# Nanobody variants against a stress-response A/B barrel protein

The target was a stress-response A/B barrel domain-containing protein from Ignatzschineriaceae.

Target sequence: MVKHIVLVRFKKETSQAAIRAIFEKIRALESVLPTMQSFDYGLYNGAEARYKGFDYAFYMTFNNAQERDEYLVHPEHVKVGTELRSMLDPEGSESFFAFDYDTDLL

Starting nanobody, numbered sequentially rather than by an antibody scheme: EVQLVESGGGLVQPGRSLTLSCAASGFTVSNYVMGWYRQAPGKQRELVAAIYGRAIYYADSVKGRFTISRDNAKNSIYLQMNSLRPEDTALYYCARLAVLGNPDPGVWGQGTQVTVSS

The two are predicted to dock like this:
């Protein structure tokens, strides 16, 4: 099973309503991509300041890497991803971090 | 410097074939979702095909006629267009797509014109 974890930092004045709206647009991809599973998201809630400046995370799972790759190339995902990226702090790659792993390996 | 250079467009008769090429520099194509877009006069730009790893997407209007491929050694992607129709007439762009997991904005080439006319 492939886990897809994404950490983001939004532009400083982005409202909570706008943040919720974009994450619910990502959730809505389940209707056109049934292989996308277990989607959730949330605000950083750690006890220590070890979040590297990322404010939010979202999470989803796929049965395998092929299903994750099909998600990545899907035009509805590309459309939502373009919108998400426009909302992130413009200072380069440090506003977005992705970590994928396969629970069937090691 | 990141660049995408398209080639292979031209004027062809309906039913004929063309192969578009896109040479990338400044990044490795296999690390990104790469795609072909097209824009006909007066219309919005549409995604025609995309490739990442072994995953491939085609728009319904081109399924069975167009084939996207990648050559990692040449750092290039291609679009083989068969059975061309007048409605395929458009400016075709190679793009590095903005996807979840990639912070870079979309990167576009200058485009190559395909005209299908009898």
């Amino acid at each position: 099973m492939v886990k897809h974890i994404v950490l983001v930092r939004f532009k400083k004045e982005t409202s909570q309503a706008a943040i919720r709206a974009i994450f619910e647009k990502i959730r809505a991809l389940e209707s056109v991509l049934p292989t996308m599973q277990s989607f959730d998201y949330g605000l950083y809630n750690g006890a220590e300041a070890r979040y590297k400046g990322f404010d939010y995370a979202f999470y989803m799972t796929f049965n395998n890497a092929q299903e994750r790759d099909e998600y990545l190339v899907h035009p509805e995902h590309v459309k939502v991803g373009t919108e998400l990226r426009s909302m992130l702090d413009p200072e380069g790659s440090e506003s977005f971090f992705a970590f994928d792993y396969d629970t069937d390996l090691l | 410097e990141v660049q995408l250079v398209e080639s292979g467009g031209g004027l062809v008769q309906p039913g004929r074939s063309l192969t578009l090429s896109c040479a990338a520099s400044g990044f490795t194509v296999s690390n990104y979702v790469m795609g072909w877009y097209r824009q006909a006069p007066g219309k919005q730009r549409e995604l025609v095909a995309a490739i990442y790893g072994r995953a491939i997407y085609y728009a319904d209007s081109v399924k069975g006629r167009f084939t996207i491929s990648r050559d990692n050694a040449k750092n290039s992607i291609y679009l083989q267009m068969n059975s061309l129709r007048p409605e395929d007439t458009a400016l075709y762009y190679c793009a590095r797509l903005a996807v979840l997991g990639n912070p870079d904005p979309g990167v576009w080439g200058q485009g190559t014109q395909v005209t299908v006319s009898s």

All structures, and every verdict on whether an edit helped, hurt or left binding alone, were computed rather than measured.

## Trial 1: G101→Y

The edit G101→Y, in the binder's CDR3, was predicted to leave the stability of the complex about the same. The glycine had made no consistent contact with the target, whereas the tyrosine lay against target H4 and L72. An aromatic ring could evidently be accommodated here, but the added contact brought no clear benefit. The starting design remained the parent sequence.

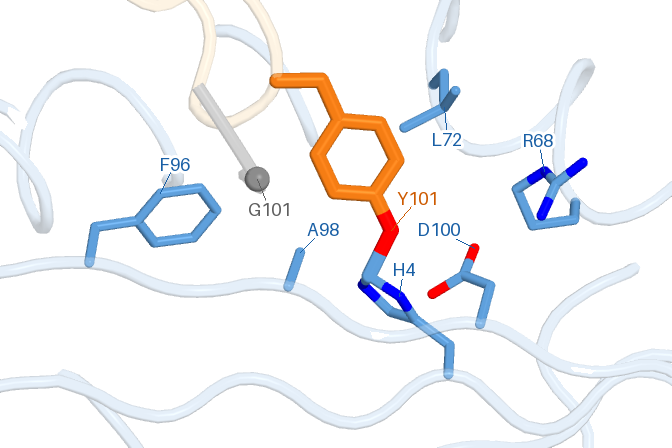
Binder edit G101→Y, with the old side chain in gray, the new one in orange, and target H4, R68, L72, F96, A98 and D100 in blue. Throughout, dashed lines are the polar contacts of just the one model drawn; the text counts only contacts that most of the models share.

## Trial 2: L100→S

With L100→S in CDR3, the nanobody came out about level with the parent sequence in the prediction. The leucine had nestled among target F58, H77, G81 and L84, a largely nonpolar patch where a helix meets a strand. The small, polar serine held no lasting contact. Losing that packing would ordinarily carry a cost, so the contacts did not explain the result. Leucine was retained.

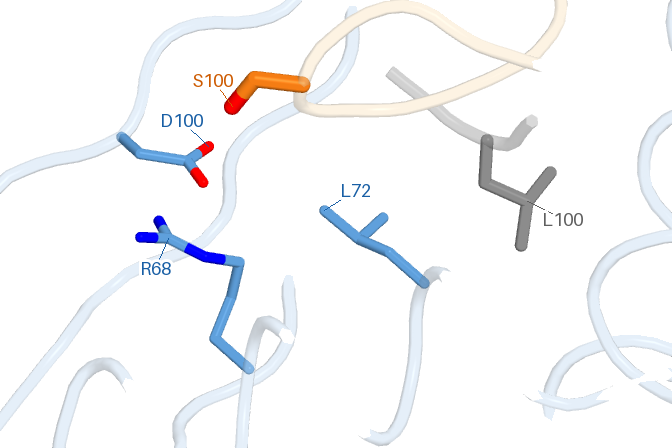
Binder edit L100→S, with the old binder laid onto the new pose and target R68, L72 and D100 drawn.

## Trial 3: Y57→P

The CDR2 edit Y57→P was expected to give a weaker binder. The tyrosine had rested against V73 and P75 on the target's helical surface, and with proline the binder could not be placed reliably. Proline lacks both the broad aromatic face and a backbone NH, so the edit may have removed useful packing, disturbed the local fold, or both. It was not kept.

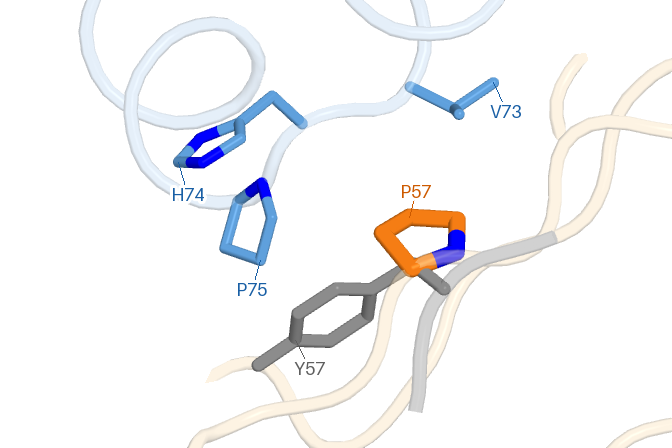
Binder edit Y57→P beside target V73, H74 and P75.

## Trial 4: Y57→L and P105→I

Together, Y57→L in CDR2 and P105→I in CDR3 were predicted to destabilize the complex. In the parent sequence, Y57 had covered target V73 and P75, while P105 had only grazed target R85. The variant's pose was too uncertain for new contacts to be read. As in trial 3, the result was consistent with a need for the ring at position 57, although the isoleucine could also have been responsible. Neither edit was carried forward.

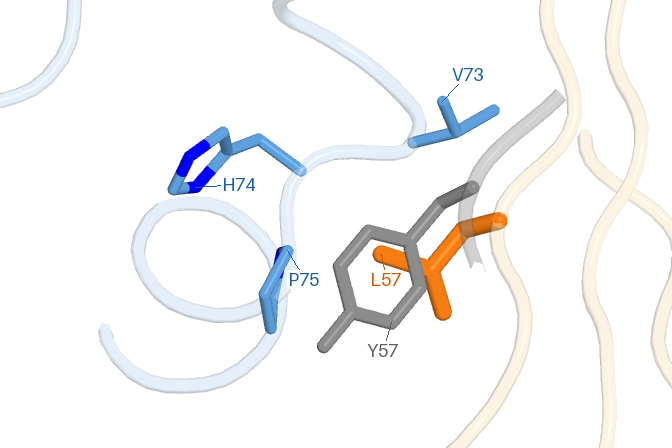
Binder edit Y57→L beside target V73, H74 and P75.

## Trial 5: V99→Q

The variant carrying V99→Q in CDR3 was expected to bind about as well as the parent sequence. Valine and glutamine both leaned on target H77. That a longer, polar side chain could do the same job suggested that this position did not need to be strictly hydrophobic. The parent sequence was unchanged.

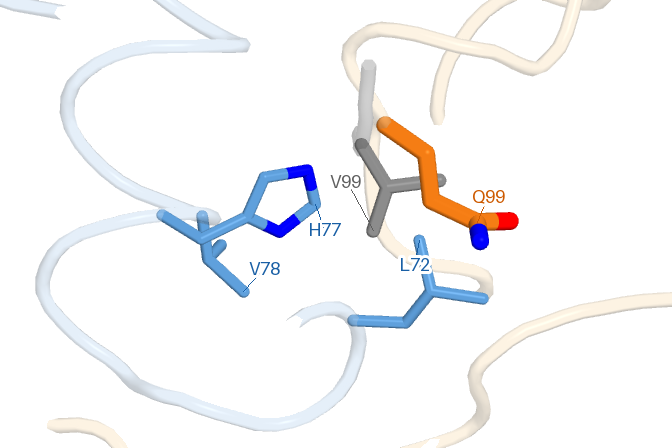
Binder edit V99→Q with target L72, H77 and V78.

## Trial 6: R54→W

In CDR2, R54→W came out neither ahead nor behind in the prediction. The arginine had brushed target Q66, and the tryptophan made similarly faint contact with target Q66 and D69. Position 54 probably lay at the rim of the interface, where neither a positive charge nor a large ring was buried enough to matter. Arginine stayed.

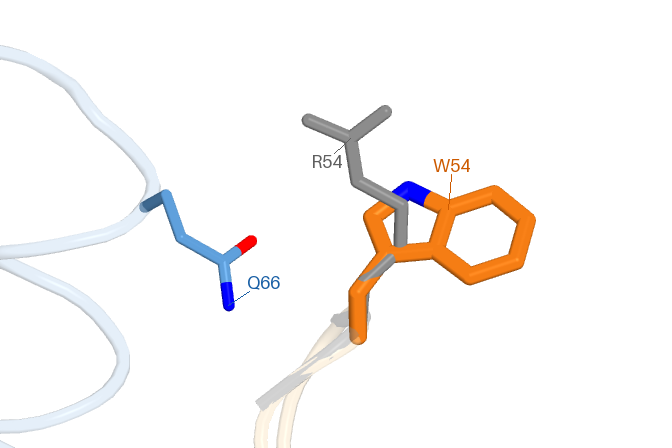
Binder edit R54→W near target Q66.

## Trial 7: L97→F

The edit L97→F, at the beginning of CDR3, was predicted to destabilize the complex. The leucine had made an aliphatic contact with target V78, and the phenylalanine variant yielded no dependable pose. Since both residues are hydrophobic, the likelier problem was size or shape: a flat, rigid ring may not have fitted the space beside the target helix. The edit was dropped.

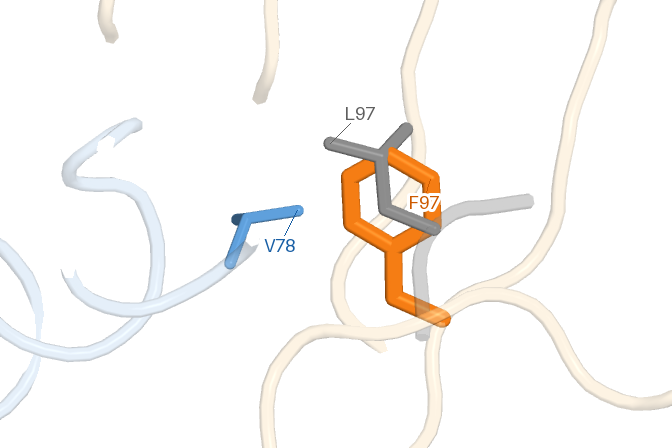
Binder edit L97→F next to target V78.

## Trial 8: A55→H and A98→Q

A nanobody with both A55→H in CDR2 and A98→Q in CDR3 was expected to be a weaker binder. Binder A55 had tucked against target D69, E70 and V73, and binder A98 against target R85. How the variant sat on the target was uncertain. Alanine lets two surfaces approach closely, and larger side chains may have held them apart, but the trial could not assign the loss to either edit. Both alanines were retained.

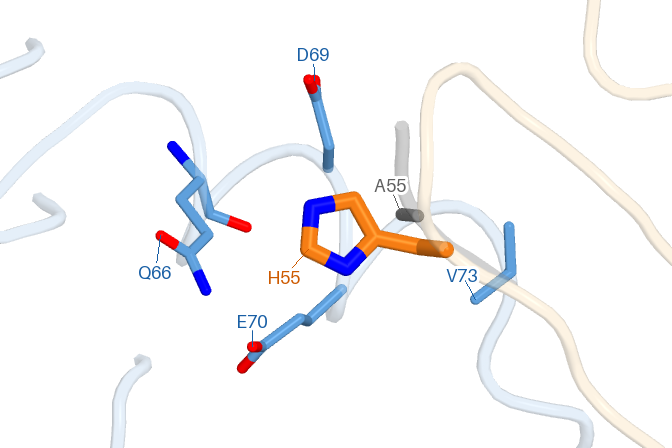
Binder edit A55→H with target Q66, D69, E70 and V73.

## Trial 9: L100→W

The CDR3 variant L100→W came out behind the parent sequence in the prediction. The leucine had fitted among target F58, H77, G81 and L84, whereas tryptophan gave no trustworthy arrangement of the complex. Serine had been tolerated here, so the loss of leucine alone seemed an insufficient explanation. More plausibly, the indole was too bulky for the site. The parent sequence kept its leucine.

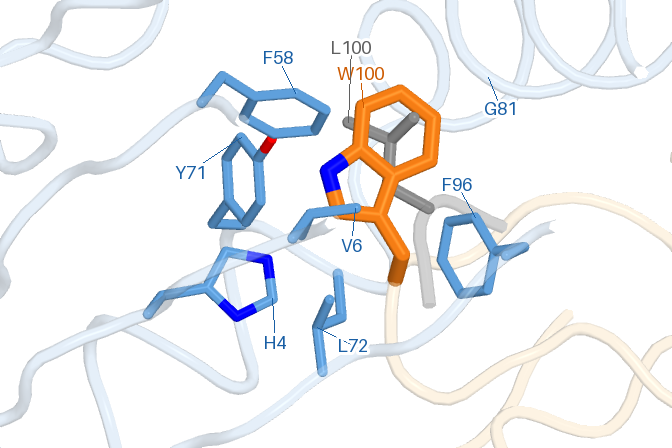
Binder edit L100→W among target H4, V6, F58, Y71, L72, G81 and F96.

## Trial 10: Y52→L and L97→I

Together, Y52→L in CDR2 and L97→I in CDR3 were predicted to stabilize the complex. Each position kept its partners, with L52 against target D69 and L72, and I97 against target V78. The gain may have come from a better fit, since leucine is more compact than tyrosine and isoleucine moves its branch toward the backbone without adding phenylalanine's bulk. Neither edit was tested alone, so neither could be credited separately.

The pair was carried forward. In the model of this new parent sequence, CDR3 also sat somewhat differently. Binder V99 and N102 made backbone hydrogen bonds with target R85, while binder L100 made one with target H77 and met target F96 in place of F58.

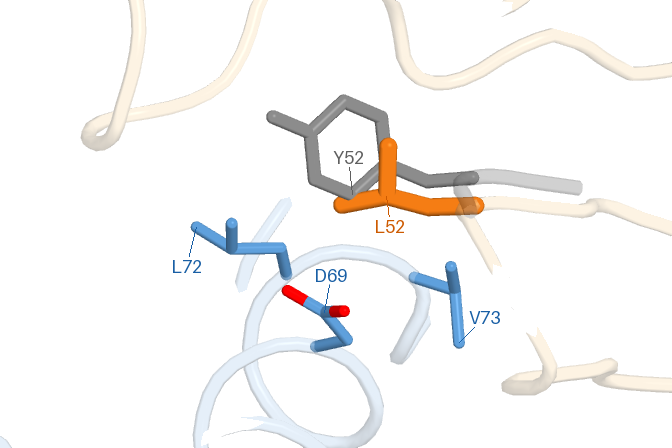
Binder edit Y52→L with target D69, L72 and V73.

## Trial 11: L100→V and N102→H

Combining L100→V and N102→H, both in CDR3, was expected to make a weaker binder. The valine still touched target G81 and L84 and picked up F58, but it lost the leucine's packing with target H77 and F96 and the backbone hydrogen bond with H77. The histidine preserved the asparagine's backbone hydrogen bond with target R85. The visible changes thus centred on position 100, where a shorter, β-branched residue may have reseated the loop, though a cost from the histidine could not be excluded. Both edits were discarded.

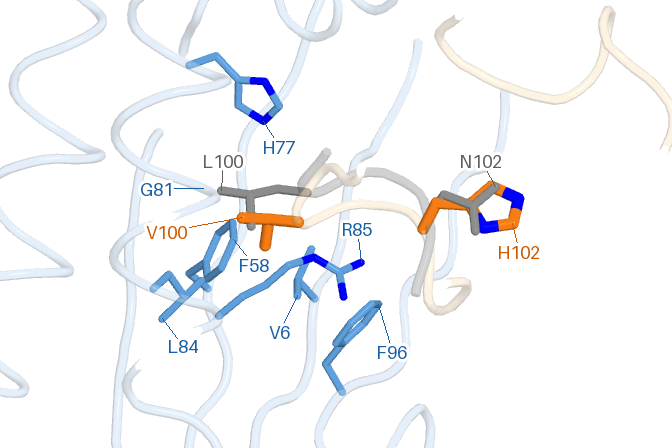
Binder edits L100→V and N102→H with target V6, F58, H77, G81, L84, R85 and F96.

## Trial 12: A98→W

With A98→W in CDR3, the binder came out behind in the prediction. The alanine had touched target R85, and the tryptophan extended that contact to target G81 and F96. Meanwhile, the backbone hydrogen bonds between binder V99 and target R85 and between binder L100 and target H77 disappeared. The ring appeared to gain its packing by displacing its neighbours, which also fitted the result of trial 8, where this position had been enlarged. Alanine was kept.

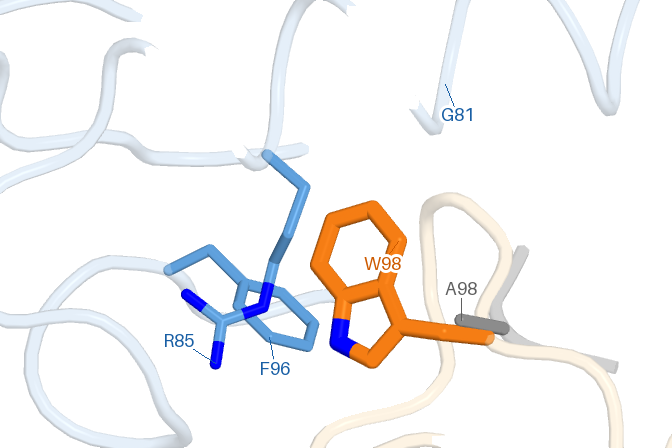
Binder edit A98→W against target G81, R85 and F96.

## Trial 13: P103→F

Further along CDR3, P103→F was predicted to destabilize the complex. Like the proline, the phenylalanine made a backbone hydrogen bond with target R85 and lay against target S93 and F96, and it also reached G92 in the target's loop. These contacts did not account for the outcome. One possibility was that proline's restricted backbone had helped hold CDR3 in its bound shape. The edit was not adopted.

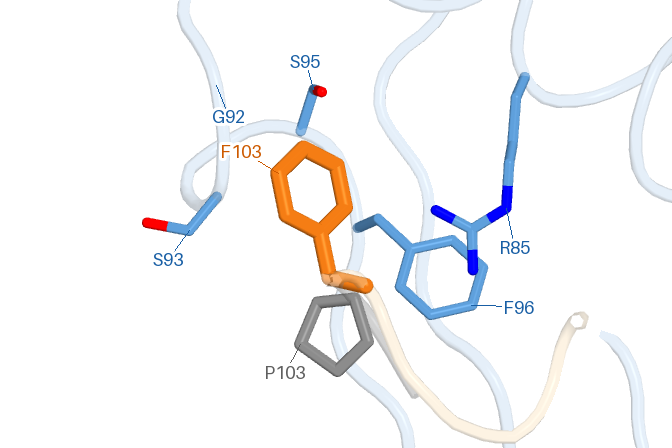
Binder edit P103→F with target R85, G92, S93, S95 and F96.

## Trial 14: G53→N

The variant with G53→N in CDR2 was expected to be a stronger binder. The glycine had had no persistent partner, whereas the asparagine formed a hydrogen bond with target D69. An amide is a good donor for a carboxylate, and binder L52 and A55 already lay against this aspartate, so the edit probably added a polar link to a patch that was already in place. The variant became the parent sequence. In its model, binder L100 also regained target F58 and made a backbone hydrogen bond with target H4.

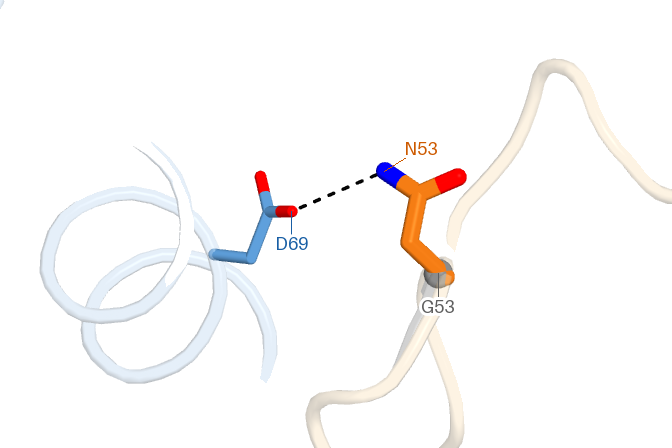
Binder edit G53→N beside target D69.

## Trial 15: L100→G

The CDR3 edit L100→G came out far behind in the prediction. The leucine had been seated among target F58, H77, G81, L84 and F96, with backbone hydrogen bonds to target H4 and H77. Glycine merely skimmed target G81 and R85. The losses spread along the loop: binder A98 no longer rested on target R85, binder V99 lost its backbone hydrogen bond with that arginine, and binder P103 parted from target F96.

Glycine removes the side chain and frees the backbone, which may have loosened CDR3 as a whole. The neutral result for serine in trial 2 cautioned against blaming lost packing alone. Serine is less flexible, and it had been tried in an earlier parent sequence where L100 was less extensively engaged. Leucine was retained.

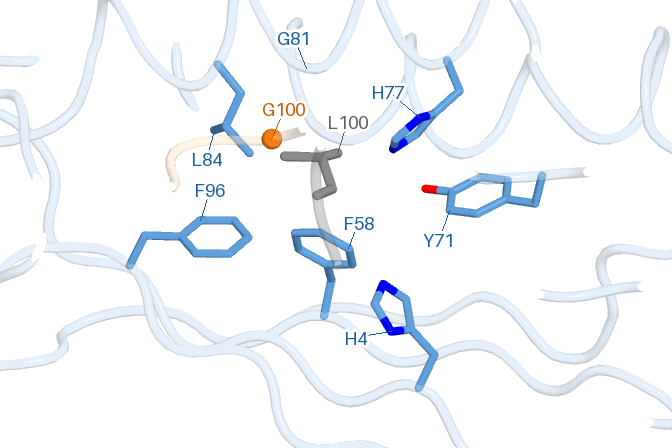
Binder edit L100→G among target H4, F58, Y71, H77, G81, L84 and F96.

## Trial 16: V99→T

In CDR3, V99→T was predicted to stabilize the complex. The threonine kept the valine's contact with target H77 and its backbone hydrogen bond with target R85, but no longer touched target L72. No new contact explained the gain. Threonine has nearly valine's shape with a hydroxyl in place of a methyl, which might suit a partly exposed site, and the earlier tolerance of glutamine agreed with that reading. The edit was carried forward.

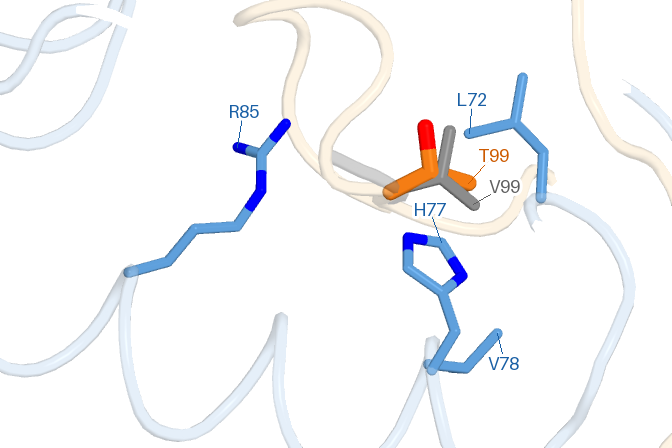
Binder edit V99→T with target L72, H77, V78 and R85.

## The resulting design

The best design of the series carried Y52→L, G53→N, L97→I and V99→T. It came out far ahead of the starting nanobody in the prediction, and its interface was modelled with confidence.

Final sequence: EVQLVESGGGLVQPGRSLTLSCAASGFTVSNYVMGWYRQAPGKQRELVAAILNRAIYYADSVKGRFTISRDNAKNSIYLQMNSLRPEDTALYYCARIATLGNPDPGVWGQGTQVTVSS

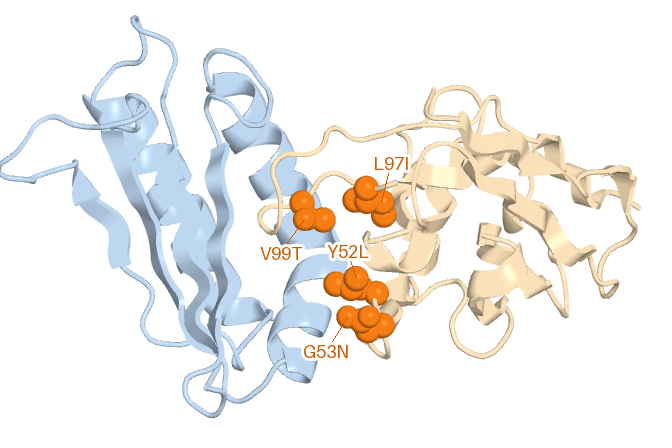
The whole final complex, with the target in pale blue, the binder in pale orange, and the side chains that differ from the start as orange spheres.

## What this target wants from a binder

Along the target's helical surface from D69 to V78, the predictions favored closely fitting, mostly nonpolar side chains. Binder V33 met target L72 and V73, framework L47 met target P75, and binder Y57 covered target V73 and P75, with the small A55 close by. The aliphatic L52 and I97 were favored as a pair, as was an asparagine at binder position 53 to hydrogen-bond with target D69.

In CDR3, the predictions favored a small alanine at 98, a compact, polar threonine at 99, leucine at 100 and proline at 103. This arrangement seated the leucine among target F58, H77, G81, L84 and F96 and maintained backbone hydrogen bonds with target H4, H77 and R85.

The predictions argued against large aromatic residues at binder positions 97, 98, 100 and 103, against proline at 57, and most strongly against glycine at 100. Histidine at 55, leucine at 57 and valine at 100 were suspect, but fell behind only alongside other edits. Rings at 54 and 101 made little difference. Overall, the predictions favored modest changes of shape and polarity, while touching more of the target with a bulkier side chain was not enough.